Side-chain swaps in a flavodoxin minibinder

The target is flavodoxin: MSKINIVFWTQGGNTQMMAEAIADGVREAGKEAEVVFVSSITPDALKDEPVFALGCPAMGAEVLEEAEMEPFVAEVEGFASGKKIALFGSYGWGDGEWMRDWEARMQSAGAELVGGAGLMCHETPDAEGLEECRELGRQLANA

The starting minibinder is: QYSPEEQRKIRDANKAKRDKIEESFLKELEPEAAKEIEKNGGLSDAFIKRAKEKFKELMKGIPD

Predicted complex (target, then binder):
Amino acid sequence: MSKINIVFWTQGGNTQMMAEAIADGVREAGKEAEVVFVSSITPDALKDEPVFALGCPAMGAEVLEEAEMEPFVAEVEGFASGKKIALFGSYGWGDGEWMRDWEARMQSAGAELVGGAGLMCHETPDAEGLEECRELGRQLANA
Amino acid sequence: QYSPEEQRKIRDANKAKRDKIEESFLKELEPEAAKEIEKNGGLSDAFIKRAKEKFKELMKGIPD
Repeated sequence: MSKINIVFWTQGGNTQMMAEAIADGVREAGKEAEVVFVSSITPDALKDEPVFALGCPAMGAEVLEEAEMEPFVAEVEGFASGKKIALFGSYGWGDGEWMRDWEARMQSAGAELVGGAGLMCHETPDAEGLEECRELGRQLANA
Repeated sequence: QYSPEEQRKIRDANKAKRDKIEESFLKELEPEAAKEIEKNGGLSDAFIKRAKEKFKELMKGIPD
């Protein structure tokens, strides 16, 4: 258990910036990290991993991105019990409803949330937001 | 996969689209909200829920 997969969806790049900063934090803590767009990996690749991160921005209806990320997360729920999972993403008009729903889904599936809650950045992450992402990465590496 | 410049343009376009939807939605909502406040002294939970669900449907598919 030496590589942390950081799986994400993005269109505008904000959640990608978060994923890359999380990876920086993992590497700073002495572990390997792989930043992977959700369509480039299958849920089976995470099935035997005790620790990983999932990222998705708030879509306009306060849901996960429906074509790629939602089906991926639904499948992860089938093996999430006992896993330590970080959640992250950016938002714009809302107030975090998508992340609260996502936290509840993962916890109901038996996962422990790394950091205690999903990490949110309003719009484009600023320096403080990127430092929070690096801290989450350090927590993933030590989880 | 989009370049950083393409991603910035996508963010700007998505924000412009959201702003236009919000403006139109609030203009349509305003007279109904005013009637509700005058009649009931505030906005009912049911009114707020309906308005929120309608706004979410208009925003569907537009990432933040």

All structures and binding outcomes here are computed predictions, not measurements.

Problem: What happens with I10Y in the binder's first helix and G61I in its tail?

Solution: The result is a large predicted loss, so the start remains the working design. Binder I10 rests against target Q11, while G61 grazes target M59 and G60. Bulkier residues may not fit, but the variant has no reliable pose to inspect.

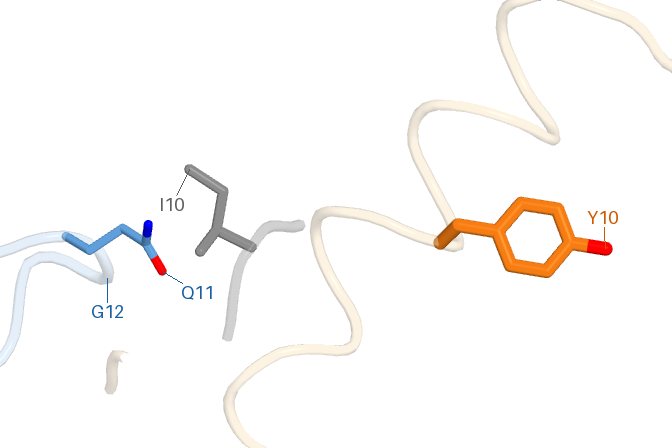
I10Y overlaid on the earlier pose, with the old side chain gray, the new one orange, and target Q11 and G12 blue. Dashes in these pictures mark polar contacts in a single prediction; the text follows the consensus of the predictions, so the two can differ.

Problem: How about Q1D at the binder's N-terminus with K56S in its second helix?

Solution: Binding is predicted to weaken sharply. K56 lies against target A61, E62 and W93 and forms a salt bridge with E97. Serine is probably too short to replace it, though this double swap cannot be placed reliably.

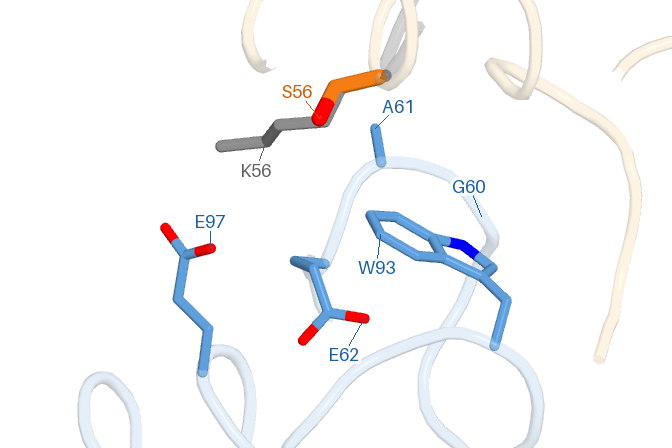
K56S overlaid on the earlier pose, near target A61, E62, W93 and E97.

Problem: What do F55M in the second helix and P63V in the tail do?

Solution: They give a predicted gain, and both enter the working design. Flexible methionine keeps phenylalanine's contact with target W93. Valine retains proline's contacts with target W9, Q11 and M59 and adds P57. Elsewhere, binder K15 and R18 engage target E123. Neither swap can be credited alone.

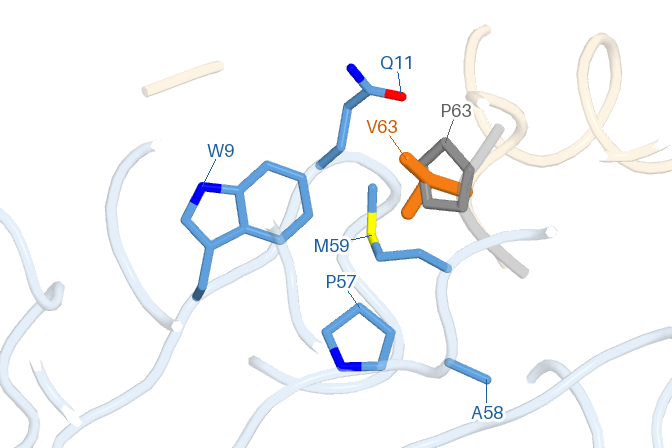
P63V among target W9, Q11, P57 and M59.

Problem: What if Q1A accompanies R11Y in the first helix?

Solution: The predicted effect is strongly negative, and no dependable pose emerges. Q1 normally touches target F37, while R11 hydrogen-bonds to target T124 and the G12 backbone. A rigid tyrosine may be unable to reproduce those bonds.

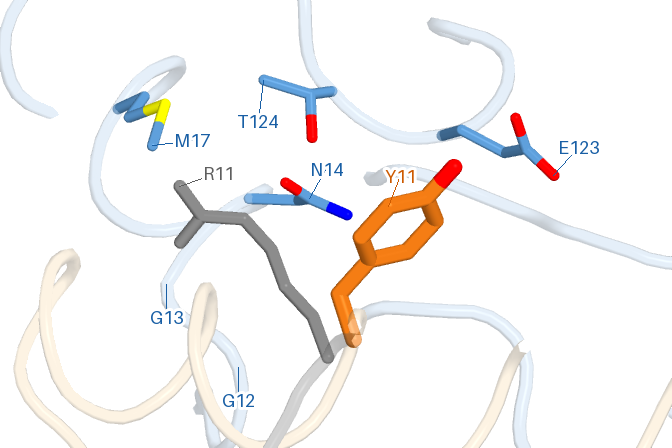
R11Y overlaid on the earlier pose, near target G12 and T124.

Problem: How does R11H fare alone?

Solution: It is expected to reduce affinity greatly, again leaving the pose uncertain. Both ring replacements suggest that spanning target G12 and T124 takes arginine's reach and hydrogen-bond donors.

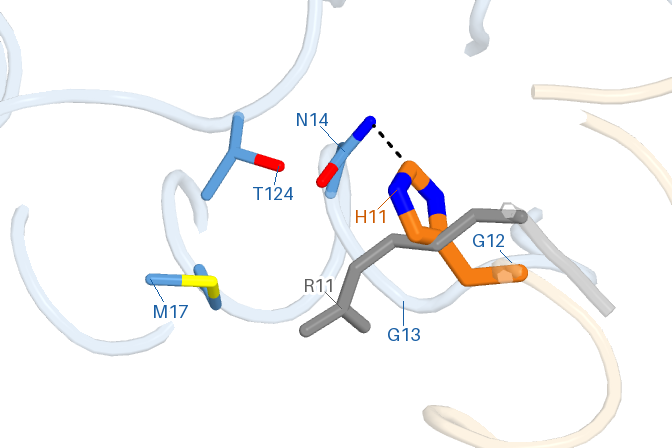
R11H near target G12 and T124.

Problem: What follows from R8P in the first helix plus V63P?

Solution: This variant is superior by the score and becomes the working design. Position 8 only skims target G12 either way, and the restored P63 gives up target P57. Binder Y2 gains contact with target Q11, while R18 loses its salt bridge to target E123. These contacts do not readily explain the gain.

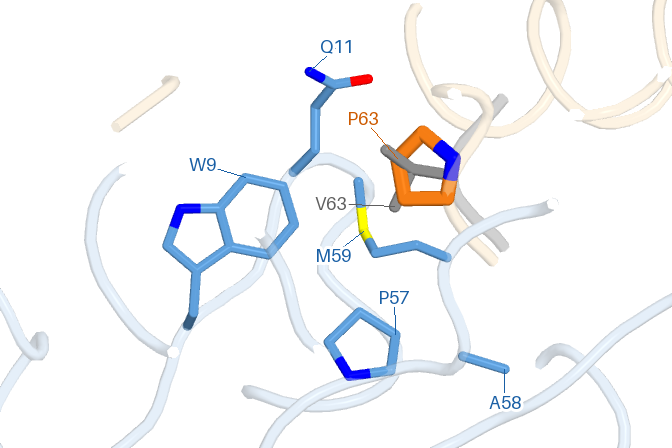
V63P among target W9, Q11, P57 and M59.

Problem: What about Y2S and G61W, at opposite ends of the binder?

Solution: A large predicted loss follows. Y2's ring contact with target Q11 gives way to a serine hydrogen bond to that residue's backbone, and W61 merely brushes target E66. Losing either the ring or glycine's flexibility could be responsible.

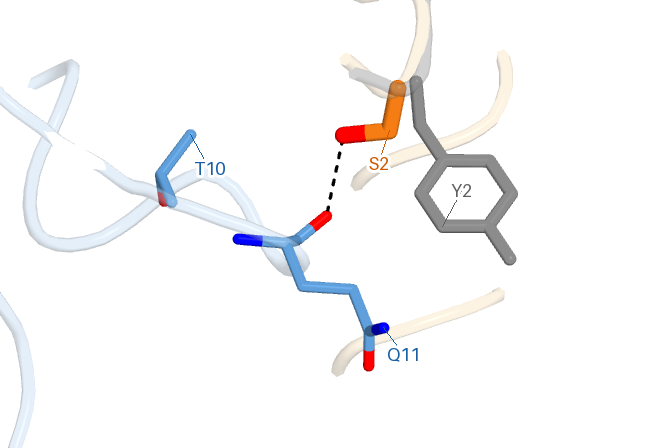
Y2S beside target T10 and Q11.

Problem: How do two leucines, Y2L and M55L, compare?

Solution: The variant is far inferior by the score. L2 still meets target Q11, L55 still meets target W93, and binder Q1 adds a hydrogen bond to target Q16. The contacts leave this unexplained, though side-chain shape may matter.

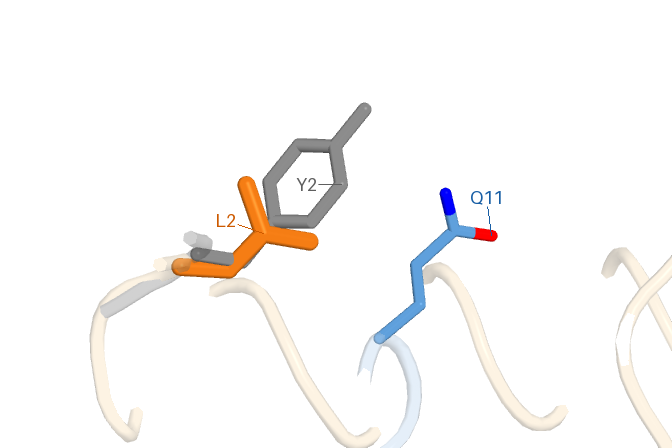
Y2L beside target Q11.

Problem: What is the effect of Q1L with I10T?

Solution: The pair is predicted to weaken binding considerably. Position 1 stays against target F37, and position 10 against target Q11. Isoleucine may fit better than either polar threonine or bulky tyrosine, but neither swap is tested alone.

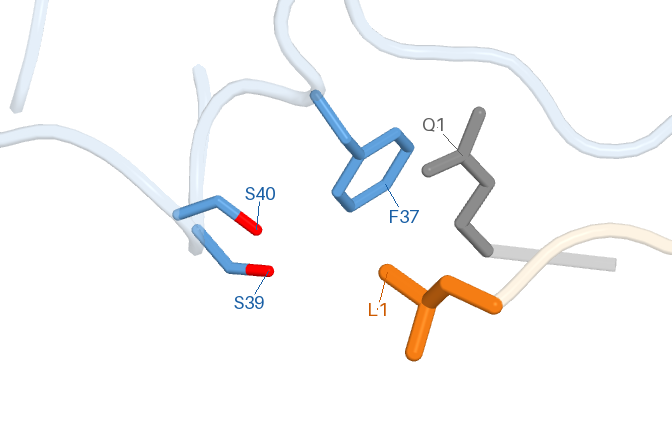
Q1L near target F37, S39 and S40, with the old binder overlaid on the new pose.

Problem: What do P31K in the first helix and D64Q at the C-terminus bring?

Solution: They bring a predicted loss. Position 31 makes no lasting target contact in either form. Q64 keeps aspartate's contacts with target A58 and Y91 and adds hydrogen bonds to the G92 and W93 backbones. The contacts offer no explanation, and extra bonds evidently guarantee no gain.

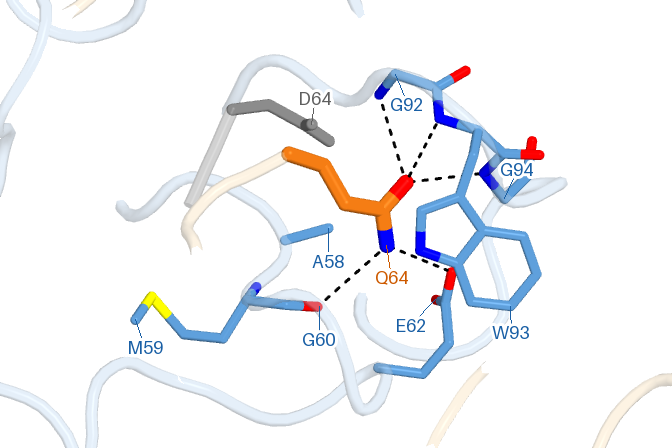
D64Q near target A58, G92 and W93.

Problem: What happens when Q1W is paired with the tail swap I62Q?

Solution: The predicted loss is large. W1 remains against target F37, and position 62 keeps its backbone hydrogen bond to target G60, so the contacts reveal no cause.

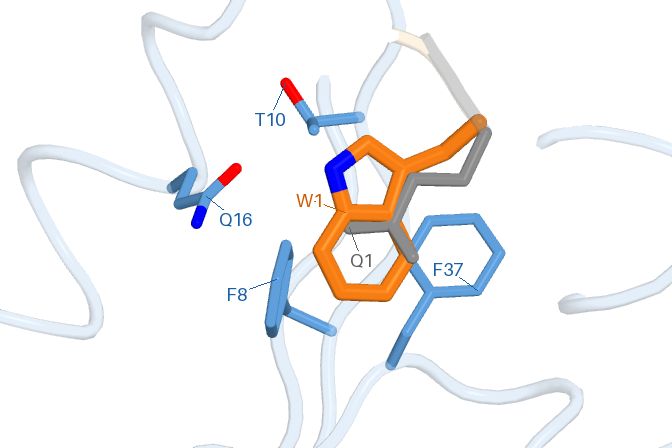
Q1W near target Q16 and F37.

Problem: What does reversing a tail charge with K60E do?

Solution: It is expected to reduce affinity. Lysine sits against target A61, whereas glutamate hardly reaches target G60 or A61. The looser contact, perhaps compounded by nearby acidic residues, is a plausible cause.

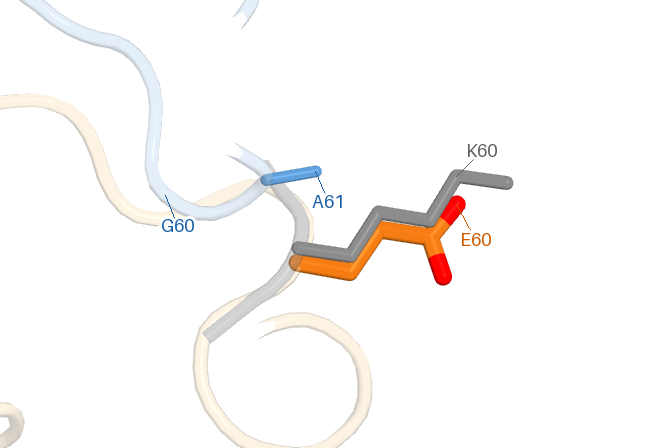
K60E beside target G60 and A61.

Problem: How do Q1V and the second-helix swap M59L fare?

Solution: The predicted effect is negative. V1 still touches target F37, and L59 keeps methionine's contacts with target G60 and W93. With the partners unchanged, the cause is unclear.

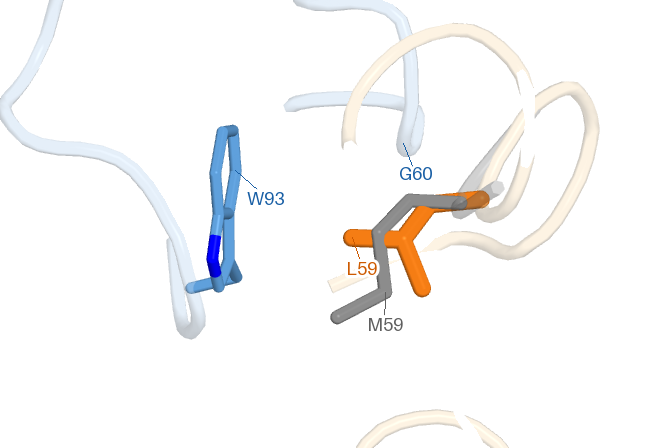
Binder M59L beside target G60 and W93.

Problem: What does K15E do in the first helix?

Solution: Binding is predicted to weaken. K15 forms a salt bridge with target E123, and glutamate puts a like charge there instead. Attraction turning into repulsion is the likely reason.

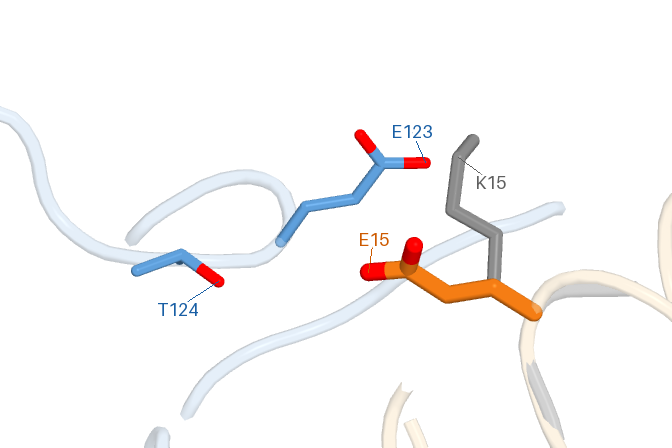
K15E beside target E123 and T124.

Problem: What about M55A together with K60W?

Solution: This variant is inferior by the score. Alanine still touches target W93 but has less surface to offer. W60 only grazes target G60, A61 and E66, losing lysine's closer contact with A61, as glutamate does. Either swap could contribute.

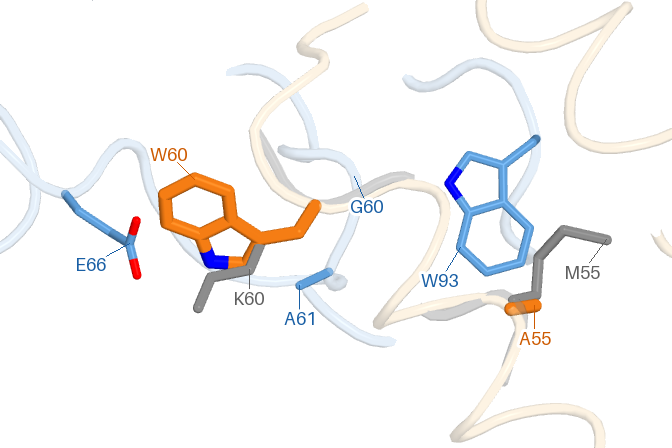
K60W and M55A near target G60, A61, E66 and W93.

Problem: How do two glutamines, K56Q and M59Q, perform?

Solution: They are expected to reduce affinity. Q56 keeps lysine's neighbours but trades the salt bridge to target E97 for a hydrogen bond. Q59 places a polar amide against target G60 and W93. The cost may lie in lost charge, lost hydrophobicity or both.

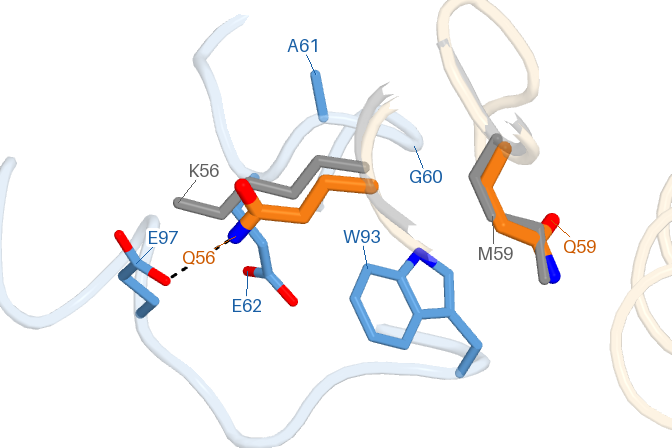
Binder K56Q and M59Q near target G60, W93 and E97.

Problem: What results from K15R with K56W?

Solution: The predicted effect is strongly negative. Arginine preserves the salt bridge to target E123, while tryptophan touches target E97 without pairing with its charge. Binder E22 gains a hydrogen bond to target W93. Position 56 seems the likelier cause, although it is not isolated.

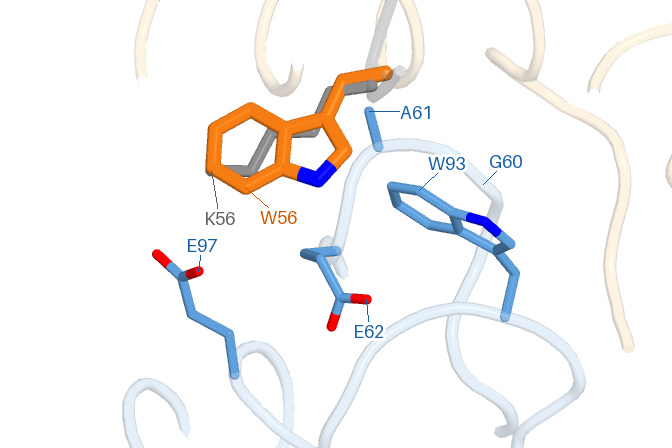
K56W among target A61, E62, W93 and E97.

Problem: What does K52Y do in the second helix?

Solution: It is predicted to strengthen binding and joins the working design. Lysine's salt bridge with target D95 gives way to a tyrosine that lies against target W93 and E97 and hydrogen-bonds to E97. Binder R18 also settles against W93. A ring with a hydroxyl plausibly suits this aromatic, acidic patch.

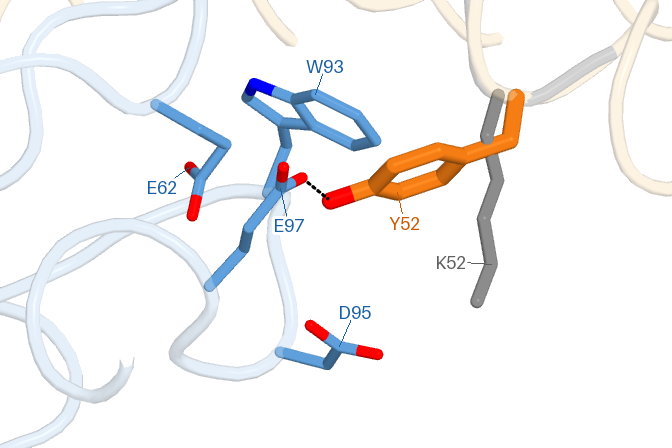
K52Y near target W93, D95 and E97.

The best design overall carries R8P, K52Y and F55M and is far superior to the start by the score: QYSPEEQPKIRDANKAKRDKIEESFLKELEPEAAKEIEKNGGLSDAFIKRAYEKMKELMKGIPD

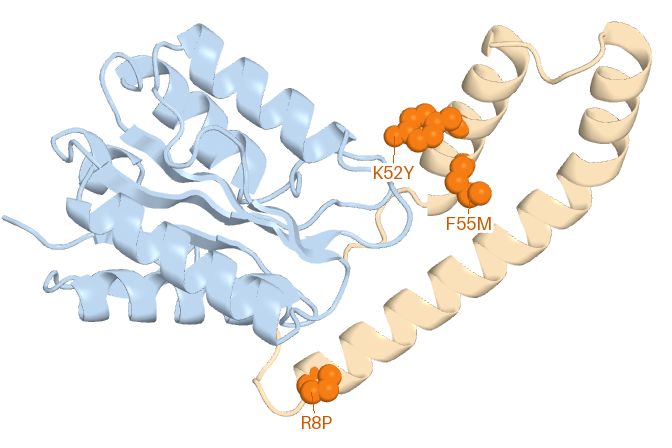
The final complex, with the target pale blue, the binder pale orange, and side chains that differ from the start as orange spheres.

The predictions favor a binder that surrounds target W93 with a tyrosine at 52, flexible methionines at 55 and 59, and the long side chains of R18 and K56. They also favor positive charges at 15 and 56, facing target E123 and E97.

Along the target's Q11 to G13 loop, the favored binder offers aromatic Y2, hydrophobic I10 and the polar side chains of Q7, N14 and R11, with Q1 nearby on target F37. Its tail keeps G61, rests K60 on target A61 and P63 on target W9, and makes backbone hydrogen bonds through I62 and D64.

Single swaps argue against histidine at binder position 11 and glutamate at 15 or 60. Paired swaps caution, less conclusively, against removing the charge at 56, adding bulk at 61, or replacing Q1, Y2, I10 or either methionine, even when the substitute touches the same target residues.